Mutating an antibody Fv against ribosomal protein bS20

The target is bS20 from Chloroflexota, a protein of the small ribosomal subunit.

Target sequence: MPSLKSNRSQSNKYNVNLSIKTAIKSSITRLRNSVSAKDSAEETEKLLREASKVLDRAAKKNVIHKNNASRKKSRLQQLVNKSK

Starting heavy and light variable domains: VH: QVQLQESGAELVRPGASVKLSCKASGYTSNRYNMNWVKQRPGQGLEWIGNIYLKDGETNYNQKFKDKATLTVDKSSNTAYIQLSSPTSEDSAVYYCTRGGSFGGYWGQGTTLTVSA VL: DIQLTQSPALMSASPGEKVTMTCSASSSITIVYWYQQKPRSSPKPWIYLTDSLVSGVPARFSGSGSGTSYSLTISSMEAEDAATYYCQQKYKGIATFGGGTKLELK

Here is the predicted structure of the unmutated complex.
Amino acid sequence: MPSLKSNRSQSNKYNVNLSIKTAIKSSITRLRNSVSAKDSAEETEKLLREASKVLDRAAKKNVIHKNNASRKKSRLQQLVNKSK
Amino acid sequence: QVQLQESGAELVRPGASVKLSCKASGYTSNRYNMNWVKQRPGQGLEWIGNIYLKDGETNYNQKFKDKATLTVDKSSNTAYIQLSSPTSEDSAVYYCTRGGSFGGYWGQGTTLTVSA
Amino acid sequence: DIQLTQSPALMSASPGEKVTMTCSASSSITIVYWYQQKPRSSPKPWIYLTDSLVSGVPARFSGSGSGTSYSLTISSMEAEDAATYYCQQKYKGIATFGGGTKLELK
Repeated sequence: MPSLKSNRSQSNKYNVNLSIKTAIKSSITRLRNSVSAKDSAEETEKLLREASKVLDRAAKKNVIHKNNASRKKSRLQQLVNKSK
Repeated sequence: QVQLQESGAELVRPGASVKLSCKASGYTSNRYNMNWVKQRPGQGLEWIGNIYLKDGETNYNQKFKDKATLTVDKSSNTAYIQLSSPTSEDSAVYYCTRGGSFGGYWGQGTTLTVSA
Repeated sequence: DIQLTQSPALMSASPGEKVTMTCSASSSITIVYWYQQKPRSSPKPWIYLTDSLVSGVPARFSGSGSGTSYSLTISSMEAEDAATYYCQQKYKGIATFGGGTKLELK
């Protein structure tokens, strides 16, 4: 059986990764809702920057691959551009 | 930087249609929704609806669909609300508001009084 | 339509007290906005994007929440904080305001 320390470390890593994945989903959902609601360009661009920041952080912490982060950022930028 | 200037206070008789305006000035695009909000004396905020300045597309609170008509003049960045068949229940302050950087912008409010 | 319920409707606090008021949504939402309104004045943007303070809002204010439960907190009550606070959400072009929380100085 793994040690008590090893189980706590794995649980903490899992919780951190879940938190980061939740932040990714949340930031993307907020941006999509803003675009759908025809929010001002200022609001939508701020949310795009926040989603990009969350995606870059996730890649830096190896929660997602950097290529996935780049692809998602590109798709979100395209979504914002279409709404313009 | 962005400022919303609303038209002046109005006193109208019941049934006399009234049109209020909200002009956006400062640096702004026309790619935003202008919202209208009603507040009766001592009461909370009620969202009436919005209109997208670029294309005039509207969304209405179902409660106000038969009361309010929202329009825009794109060339002057001015939004309008027209209230049909006003009654004393329409006496309120009417605000225009939009989102934006820094949490958005509100007009100063237009007081509408519908006389008995 | 999404309904927002603010609690409490009325509260008072002494200077220095911590104040927390809530905004509950009838279904899950993603962003809440907060407005401060004083008598005979238009509402003022106060907190946007759930937790971002509008420029000029004192650092003692904070916003938090997710899903159906959101809150505005004042870490230490000041006399000028007495006002009515409204929460708002926007979804698919429709906006909804809460009923307001009136905060009085005790």

The site spans two helices and the loop between them, and mixes basic and acidic residues. At the start, heavy Tyr52, Asp55 and Glu57 surround target Lys38, while light Thr30 and Ile31 rest against target Arg30. Numbering is sequential along each chain and follows no antibody scheme. Every structure here, and every gain, loss or tie, is a computational estimate rather than a measurement.

1. For predicted binding, heavy p.Thr58Ile + heavy p.Gly103Asp + light p.Ile31Asp is beneficial. In CDR-L1, Ile31 packs against target Arg30 and Leu47, whereas Asp31 forms a salt bridge with Arg30. In CDR-H3, Asp103 adds a backbone hydrogen bond to target Glu43, though it also brings like charges together. Heavy position 58 has no steady contact either way. The pose shifts: heavy Phe102 settles onto target Glu43, Lys46 and Leu47, heavy Arg98 loses its salt bridge to target Glu42, and light Tyr48 and Leu49 leave Lys46. No single mutation can take the credit, and all three go into the best design so far.

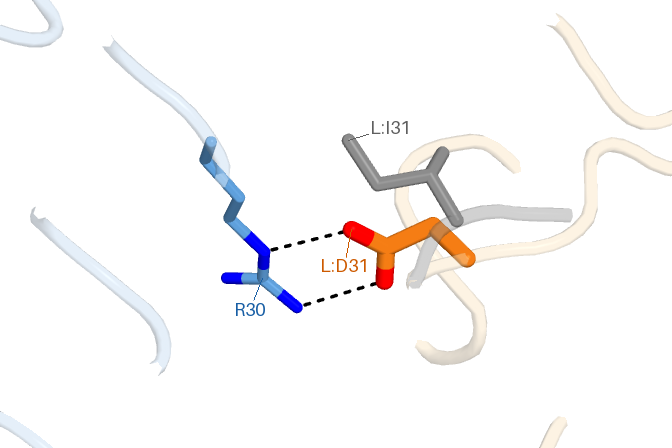
Light p.Ile31Asp beside target Arg30, with the old binder laid onto the new pose; in close-ups the old side chain is gray, the new one orange and target residues blue. Only one of the repeated predictions is pictured each time, with dashes for its possible hydrogen bonds; some don't hold up in repeat predictions, and the text doesn't count them.

2. With light p.Thr30Gln, modelled binding improves. Thr30 in CDR-L1 touches target Thr29 and hydrogen-bonds to Asn33. Glutamine keeps Thr29, bonds to Ser26 instead and also lies against Arg30. Its greater length probably lets it follow more of the helix surface. The mutation is kept.

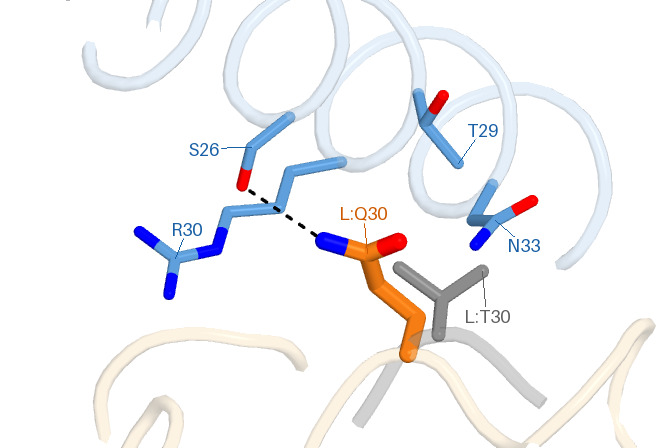
Light p.Thr30Gln with target Ser26, Thr29, Arg30 and Asn33.

3. On trying heavy p.Tyr27Lys, binding holds steady, per the model. Neither residue at this CDR-H1 position makes a lasting target contact, and light Tyr91 slips off target Asn33 at no evident cost. Tyr27 stays.

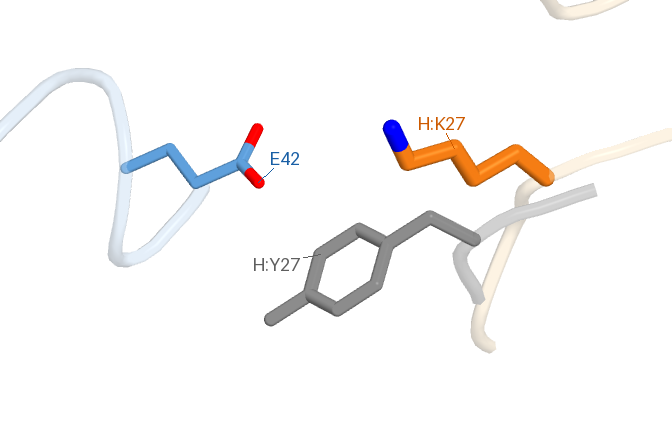
Heavy p.Tyr27Lys with target Glu42.

4. The heavy p.Tyr52Arg mutant's predicted affinity, compared with that of the best design so far, is lower. Arginine in CDR-H2 packs on target Lys38 as tyrosine does, and adds a hydrogen bond to the backbone of target Ser83. Other heavy residues gain contacts, but heavy Asp55 loses its salt bridge to Lys38, and light Tyr91 leaves target Asn33. A positive charge beside the lysine plausibly upsets the acidic cluster that holds it. Tyr52 is retained.

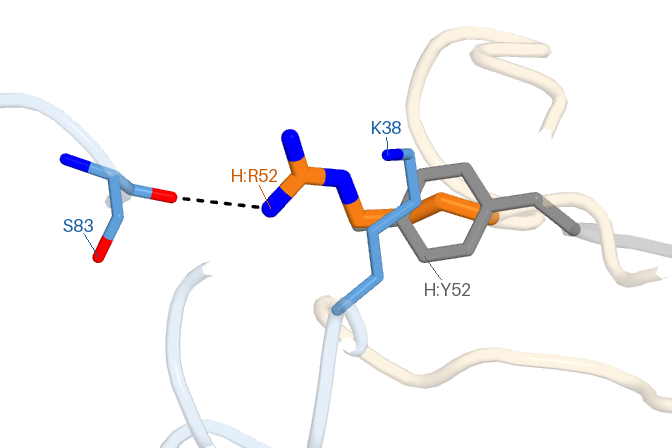
Heavy p.Tyr52Arg with target Lys38 and Ser83.

5. For predicted binding, heavy p.Arg31Asn + heavy p.Phe102Tyr + light p.Asp31Val is very harmful. The model cannot place this mutant reliably, so its contacts are unknown. Beforehand, heavy Arg31 touches target Lys84, Phe102 covers target Glu43, Lys46 and Leu47, and light Asp31 pairs with target Arg30. Valine cannot make that salt bridge, but the three effects cannot be separated. The set is dropped.

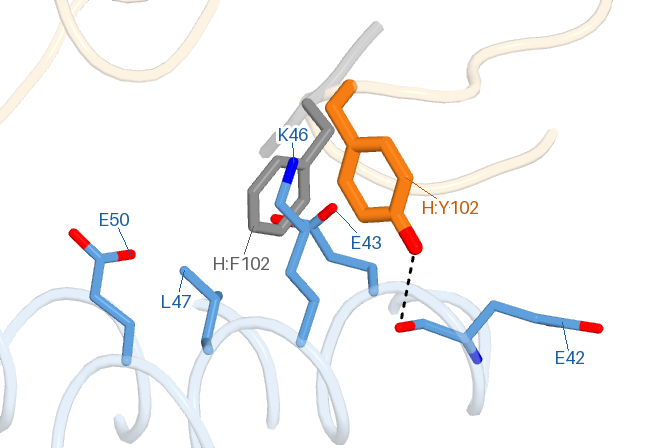
Heavy p.Phe102Tyr with target Glu42, Glu43, Lys46, Leu47 and Glu50.

6. With light p.Ala95Pro, computed binding improves. This CDR-L3 position has no steady target contact as either residue. Nearby light Tyr91, however, now packs against target Ala37 and Asp39 and hydrogen-bonds to Asp39. Proline restricts the backbone, so it may hold the loop in a shape that presents the tyrosine well. Pro95 joins the best design so far.

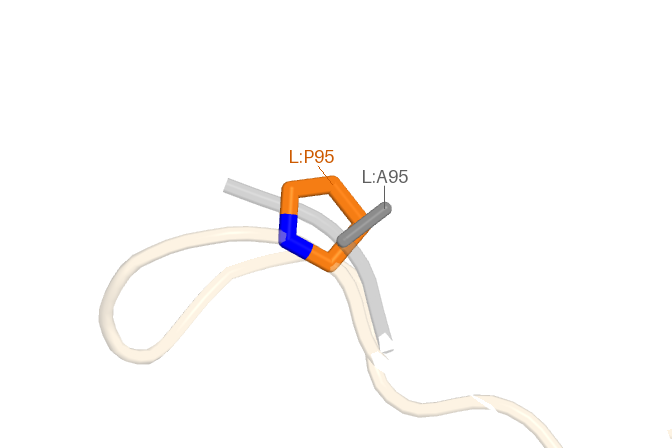
Light p.Ala95Pro, with no target residue close enough to be drawn.

7. On trying heavy p.Arg31Gln, modelled binding stays about level. Arginine in CDR-H1 now only grazes target Ser40 and Lys84, and glutamine only grazes Ser40. So marginal a position apparently has little to lose. The mutation is not adopted.

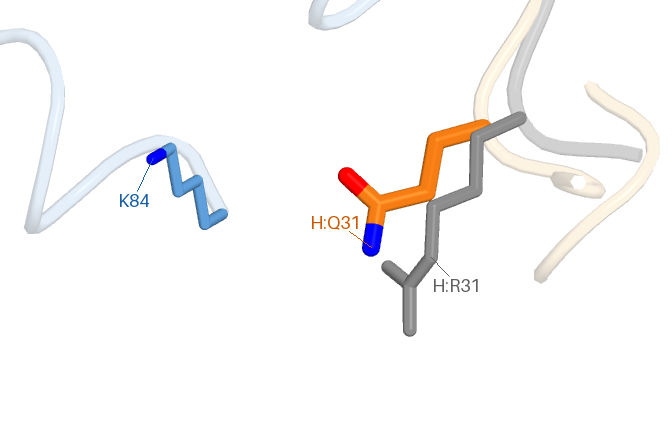
Heavy p.Arg31Gln with target Lys84.

8. The light p.Asp31Lys mutant's expected affinity is far lower than that of the best design so far, and no dependable pose emerges. The mutation replaces the acidic partner of target Arg30 with a positive charge, presumably turning attraction into repulsion. Asp31 stays.

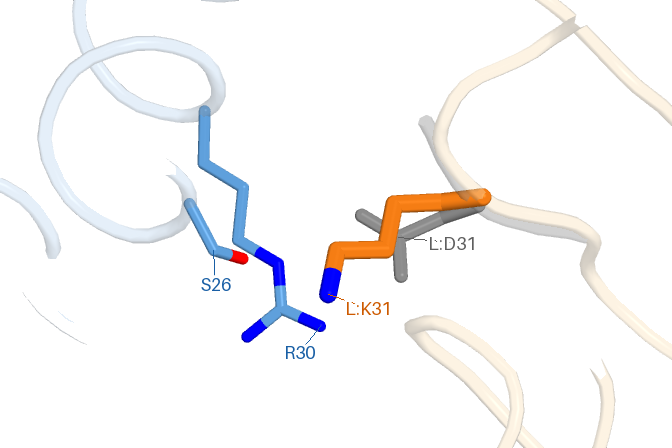
Light p.Asp31Lys, laid onto the earlier design's pose, with target Ser26 and Arg30.

9. For predicted binding, heavy p.Tyr32Gln + heavy p.Ser101Trp + light p.Leu49Tyr is harmful. Heavy position 32 merely brushes target Lys38 before and after. Trp101 keeps serine's backbone hydrogen bond to target Glu43 and also packs against it, while Tyr49 in CDR-L2 adds target Leu47 to leucine's contact with Arg30. Meanwhile heavy Asp55 lets go of Lys38, heavy Phe102 of Leu47 and light Gln30 of Arg30. The larger rings may displace their neighbours, though no one mutation can be blamed. None is kept.

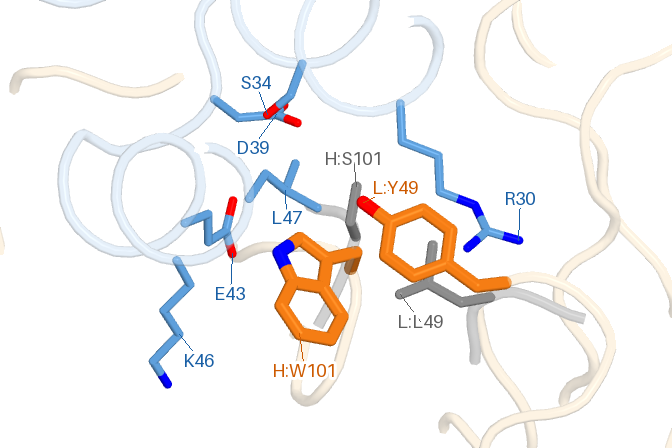
Heavy p.Ser101Trp + light p.Leu49Tyr with target Arg30, Ser34, Asp39, Glu43, Lys46 and Leu47.

10. With heavy p.Phe102Leu, modelled binding is essentially unaffected. Leucine preserves the backbone hydrogen bond to target Glu43 and the packing on Glu43 and Lys46, but no longer reaches Leu47. New hydrogen bonds from heavy Gly100 to Glu43, and from heavy Ser101 to target Ser34 and Asp39, may compensate. Phe102 remains, although its ring seems dispensable.

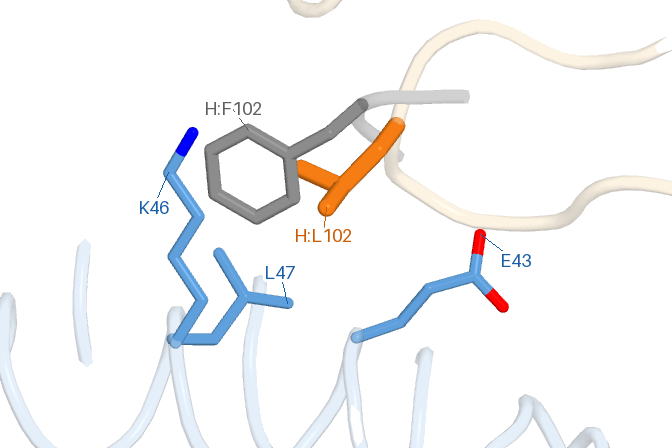
Heavy p.Phe102Leu with target Glu43, Lys46 and Leu47.

11. On trying light p.Asp31Thr, binding drops steeply, per the model. Threonine gives up the salt bridge to target Arg30 and rests on target Asn33. The pose shifts, and although light Lys90 pairs with target Asp39, the links from heavy Asn33 to target Ala37, heavy Asp55 to target Lys38 and light Gln30 to target Ser26 all break. Asp31 appears to anchor the whole arrangement, and is retained.

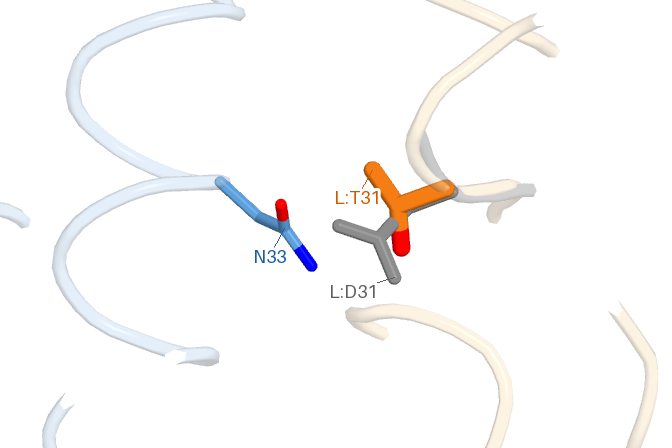
Light p.Asp31Thr with target Asn33, the old binder laid onto the new pose.

12. The light p.Asp31Gln mutant's computed affinity, compared with that of the best design so far, is much lower. The neutral amide scarcely reaches target Arg30, and the pose moves. Heavy Arg31 gains target Lys84 and light Tyr33 gains target Glu43, but heavy Phe102 leaves target Lys46 and Leu47, and light Gln30 loses target Ser26. Polarity without negative charge seems insufficient here, and the mutant is set aside.

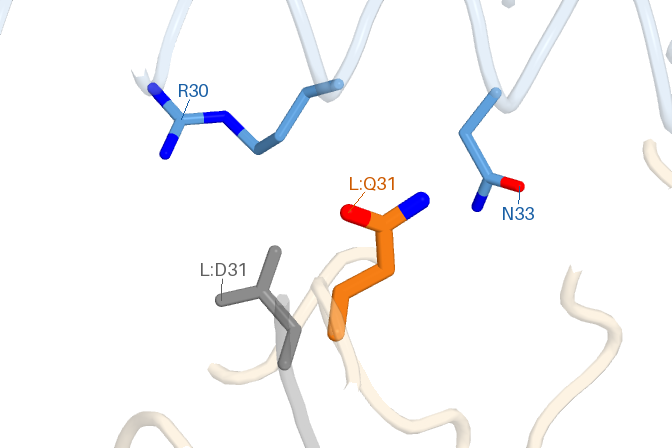
Light p.Asp31Gln with target Arg30 and Asn33.

13. For predicted binding, heavy p.Asn33Ala is harmful. This CDR-H1 asparagine hydrogen-bonds to the backbone of target Ala37. Alanine has no polar side chain and makes a backbone-to-backbone bond with target Lys38 instead, while heavy Tyr32 touches target Ser40. These apparently fail to replace the amide's hold on Ala37, so asparagine is kept.

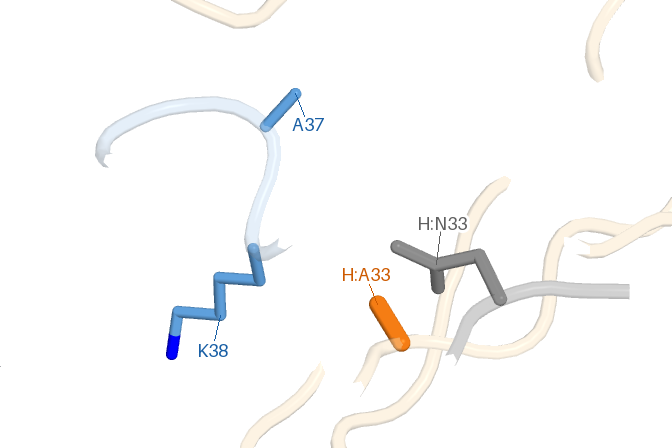
Heavy p.Asn33Ala with target Ala37 and Lys38.

14. With heavy p.Glu57Tyr + light p.Asp31Phe + light p.Tyr91Trp, modelled binding suffers badly. No trustworthy pose is found. The mutations remove the acids that pair with target Lys38 and Arg30, along with the tyrosine that bonds to target Asp39. Given the single mutants at light position 31, losing Asp31 could suffice, so little can be concluded about the other two. All are discarded.

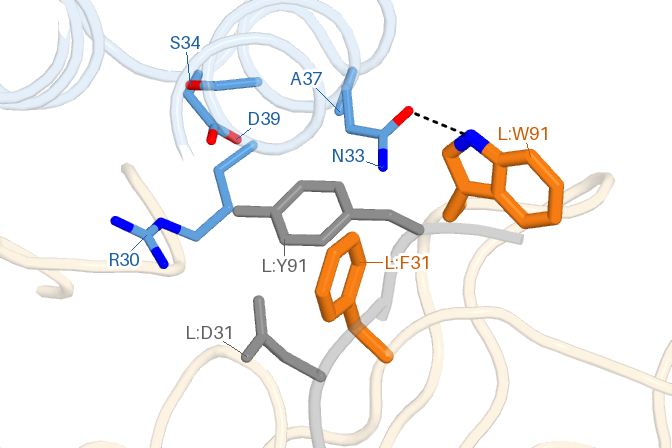
Light p.Tyr91Trp + light p.Asp31Phe with target Arg30, Asn33, Ser34, Ala37 and Asp39.

15. On trying light p.Leu49Trp, predicted binding drops. Leucine touches only target Arg30, whereas tryptophan also spreads over Lys46, Leu47 and Glu50. Heavy Ser101 and light Tyr91 gain contacts too, but heavy Phe102 loses Leu47 and its backbone bond to target Glu43, and light Gln30 comes off Arg30. As in the mutant carrying Tyr49, a large ring seems to compete with its neighbours for the same surface. Leu49 stays.

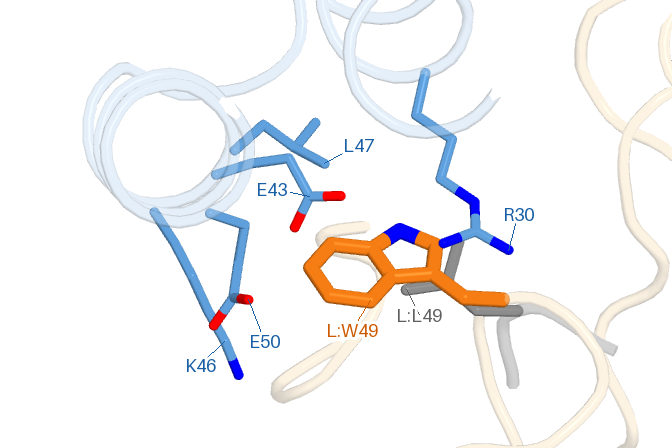
Light p.Leu49Trp with target Arg30, Glu43, Lys46, Leu47 and Glu50.

16. The light p.Tyr91Gln mutant's expected affinity is far below that of the best design so far. Tyrosine lies across target Asn33, Ala37 and Asp39 and hydrogen-bonds to Asp39, while glutamine only skims Asn33. CDR-H3 rearranges its hydrogen bonds, with heavy Ser101 moving from target Glu43 to Asp39 and heavy Gly100 taking up Glu43. This apparently cannot make up for the missing ring and hydroxyl, and Tyr91 is kept.

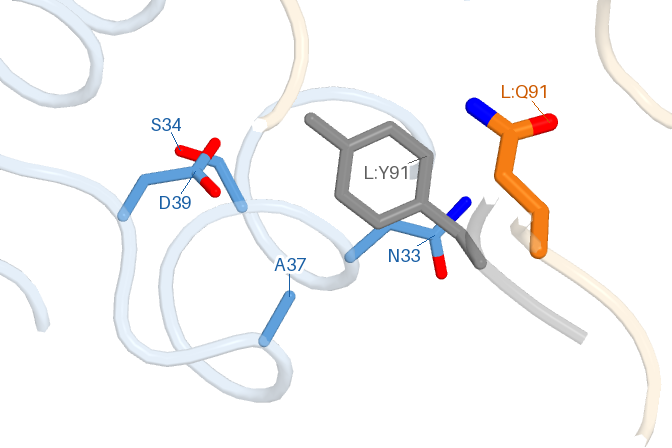
Light p.Tyr91Gln with target Asn33, Ser34, Ala37 and Asp39.

The best design overall is mutant 6, which carries heavy p.Thr58Ile + heavy p.Gly103Asp + light p.Thr30Gln + light p.Ile31Asp + light p.Ala95Pro. It is predicted to bind far better than the starting design, and its interface is modelled with confidence.

Final sequences: VH: QVQLQESGAELVRPGASVKLSCKASGYTSNRYNMNWVKQRPGQGLEWIGNIYLKDGEINYNQKFKDKATLTVDKSSNTAYIQLSSPTSEDSAVYYCTRGGSFDGYWGQGTTLTVSA VL: DIQLTQSPALMSASPGEKVTMTCSASSSIQDVYWYQQKPRSSPKPWIYLTDSLVSGVPARFSGSGSGTSYSLTISSMEAEDAATYYCQQKYKGIPTFGGGTKLELK

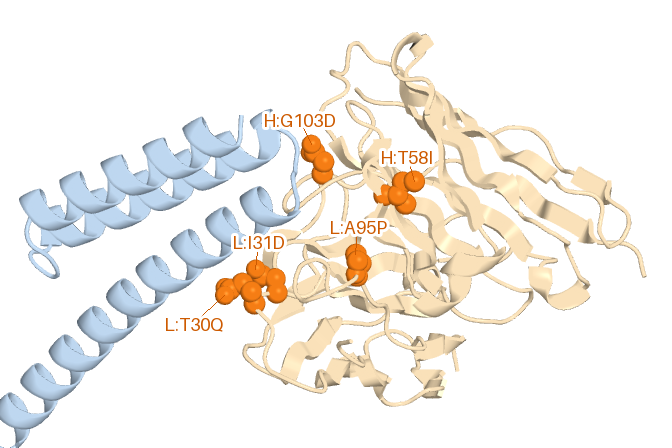
The whole final complex, with the target pale blue, the binder pale orange and the side chains that differ from the start as orange spheres.

Against this target, the predictions favor acidic partners for the basic residues of the site. Light Asp31 opposite target Arg30 is the clearest case, with light Gln30 beside it reaching target Ser26. Around target Lys38, they favor keeping heavy Tyr52 with the acids Asp55 and Glu57. The target surface from Asn33 to Asp39 suits a tyrosine at light 91, apparently supported by proline at light 95, and the amide of heavy Asn33 for the backbone of target Ala37. CDR-H3 holds target Glu43 through backbone hydrogen bonds, with a hydrophobic residue at heavy 102, either phenylalanine or leucine, against target Lys46. Heavy 27 and 31 each tolerate the single substitution tried.

The predictions disfavor a neutral or positive replacement for light Asp31, arginine at heavy 52, stripping the side chain of heavy Asn33 or the ring of light Tyr91, and a large aromatic at light 49, where added contacts come at the expense of existing ones.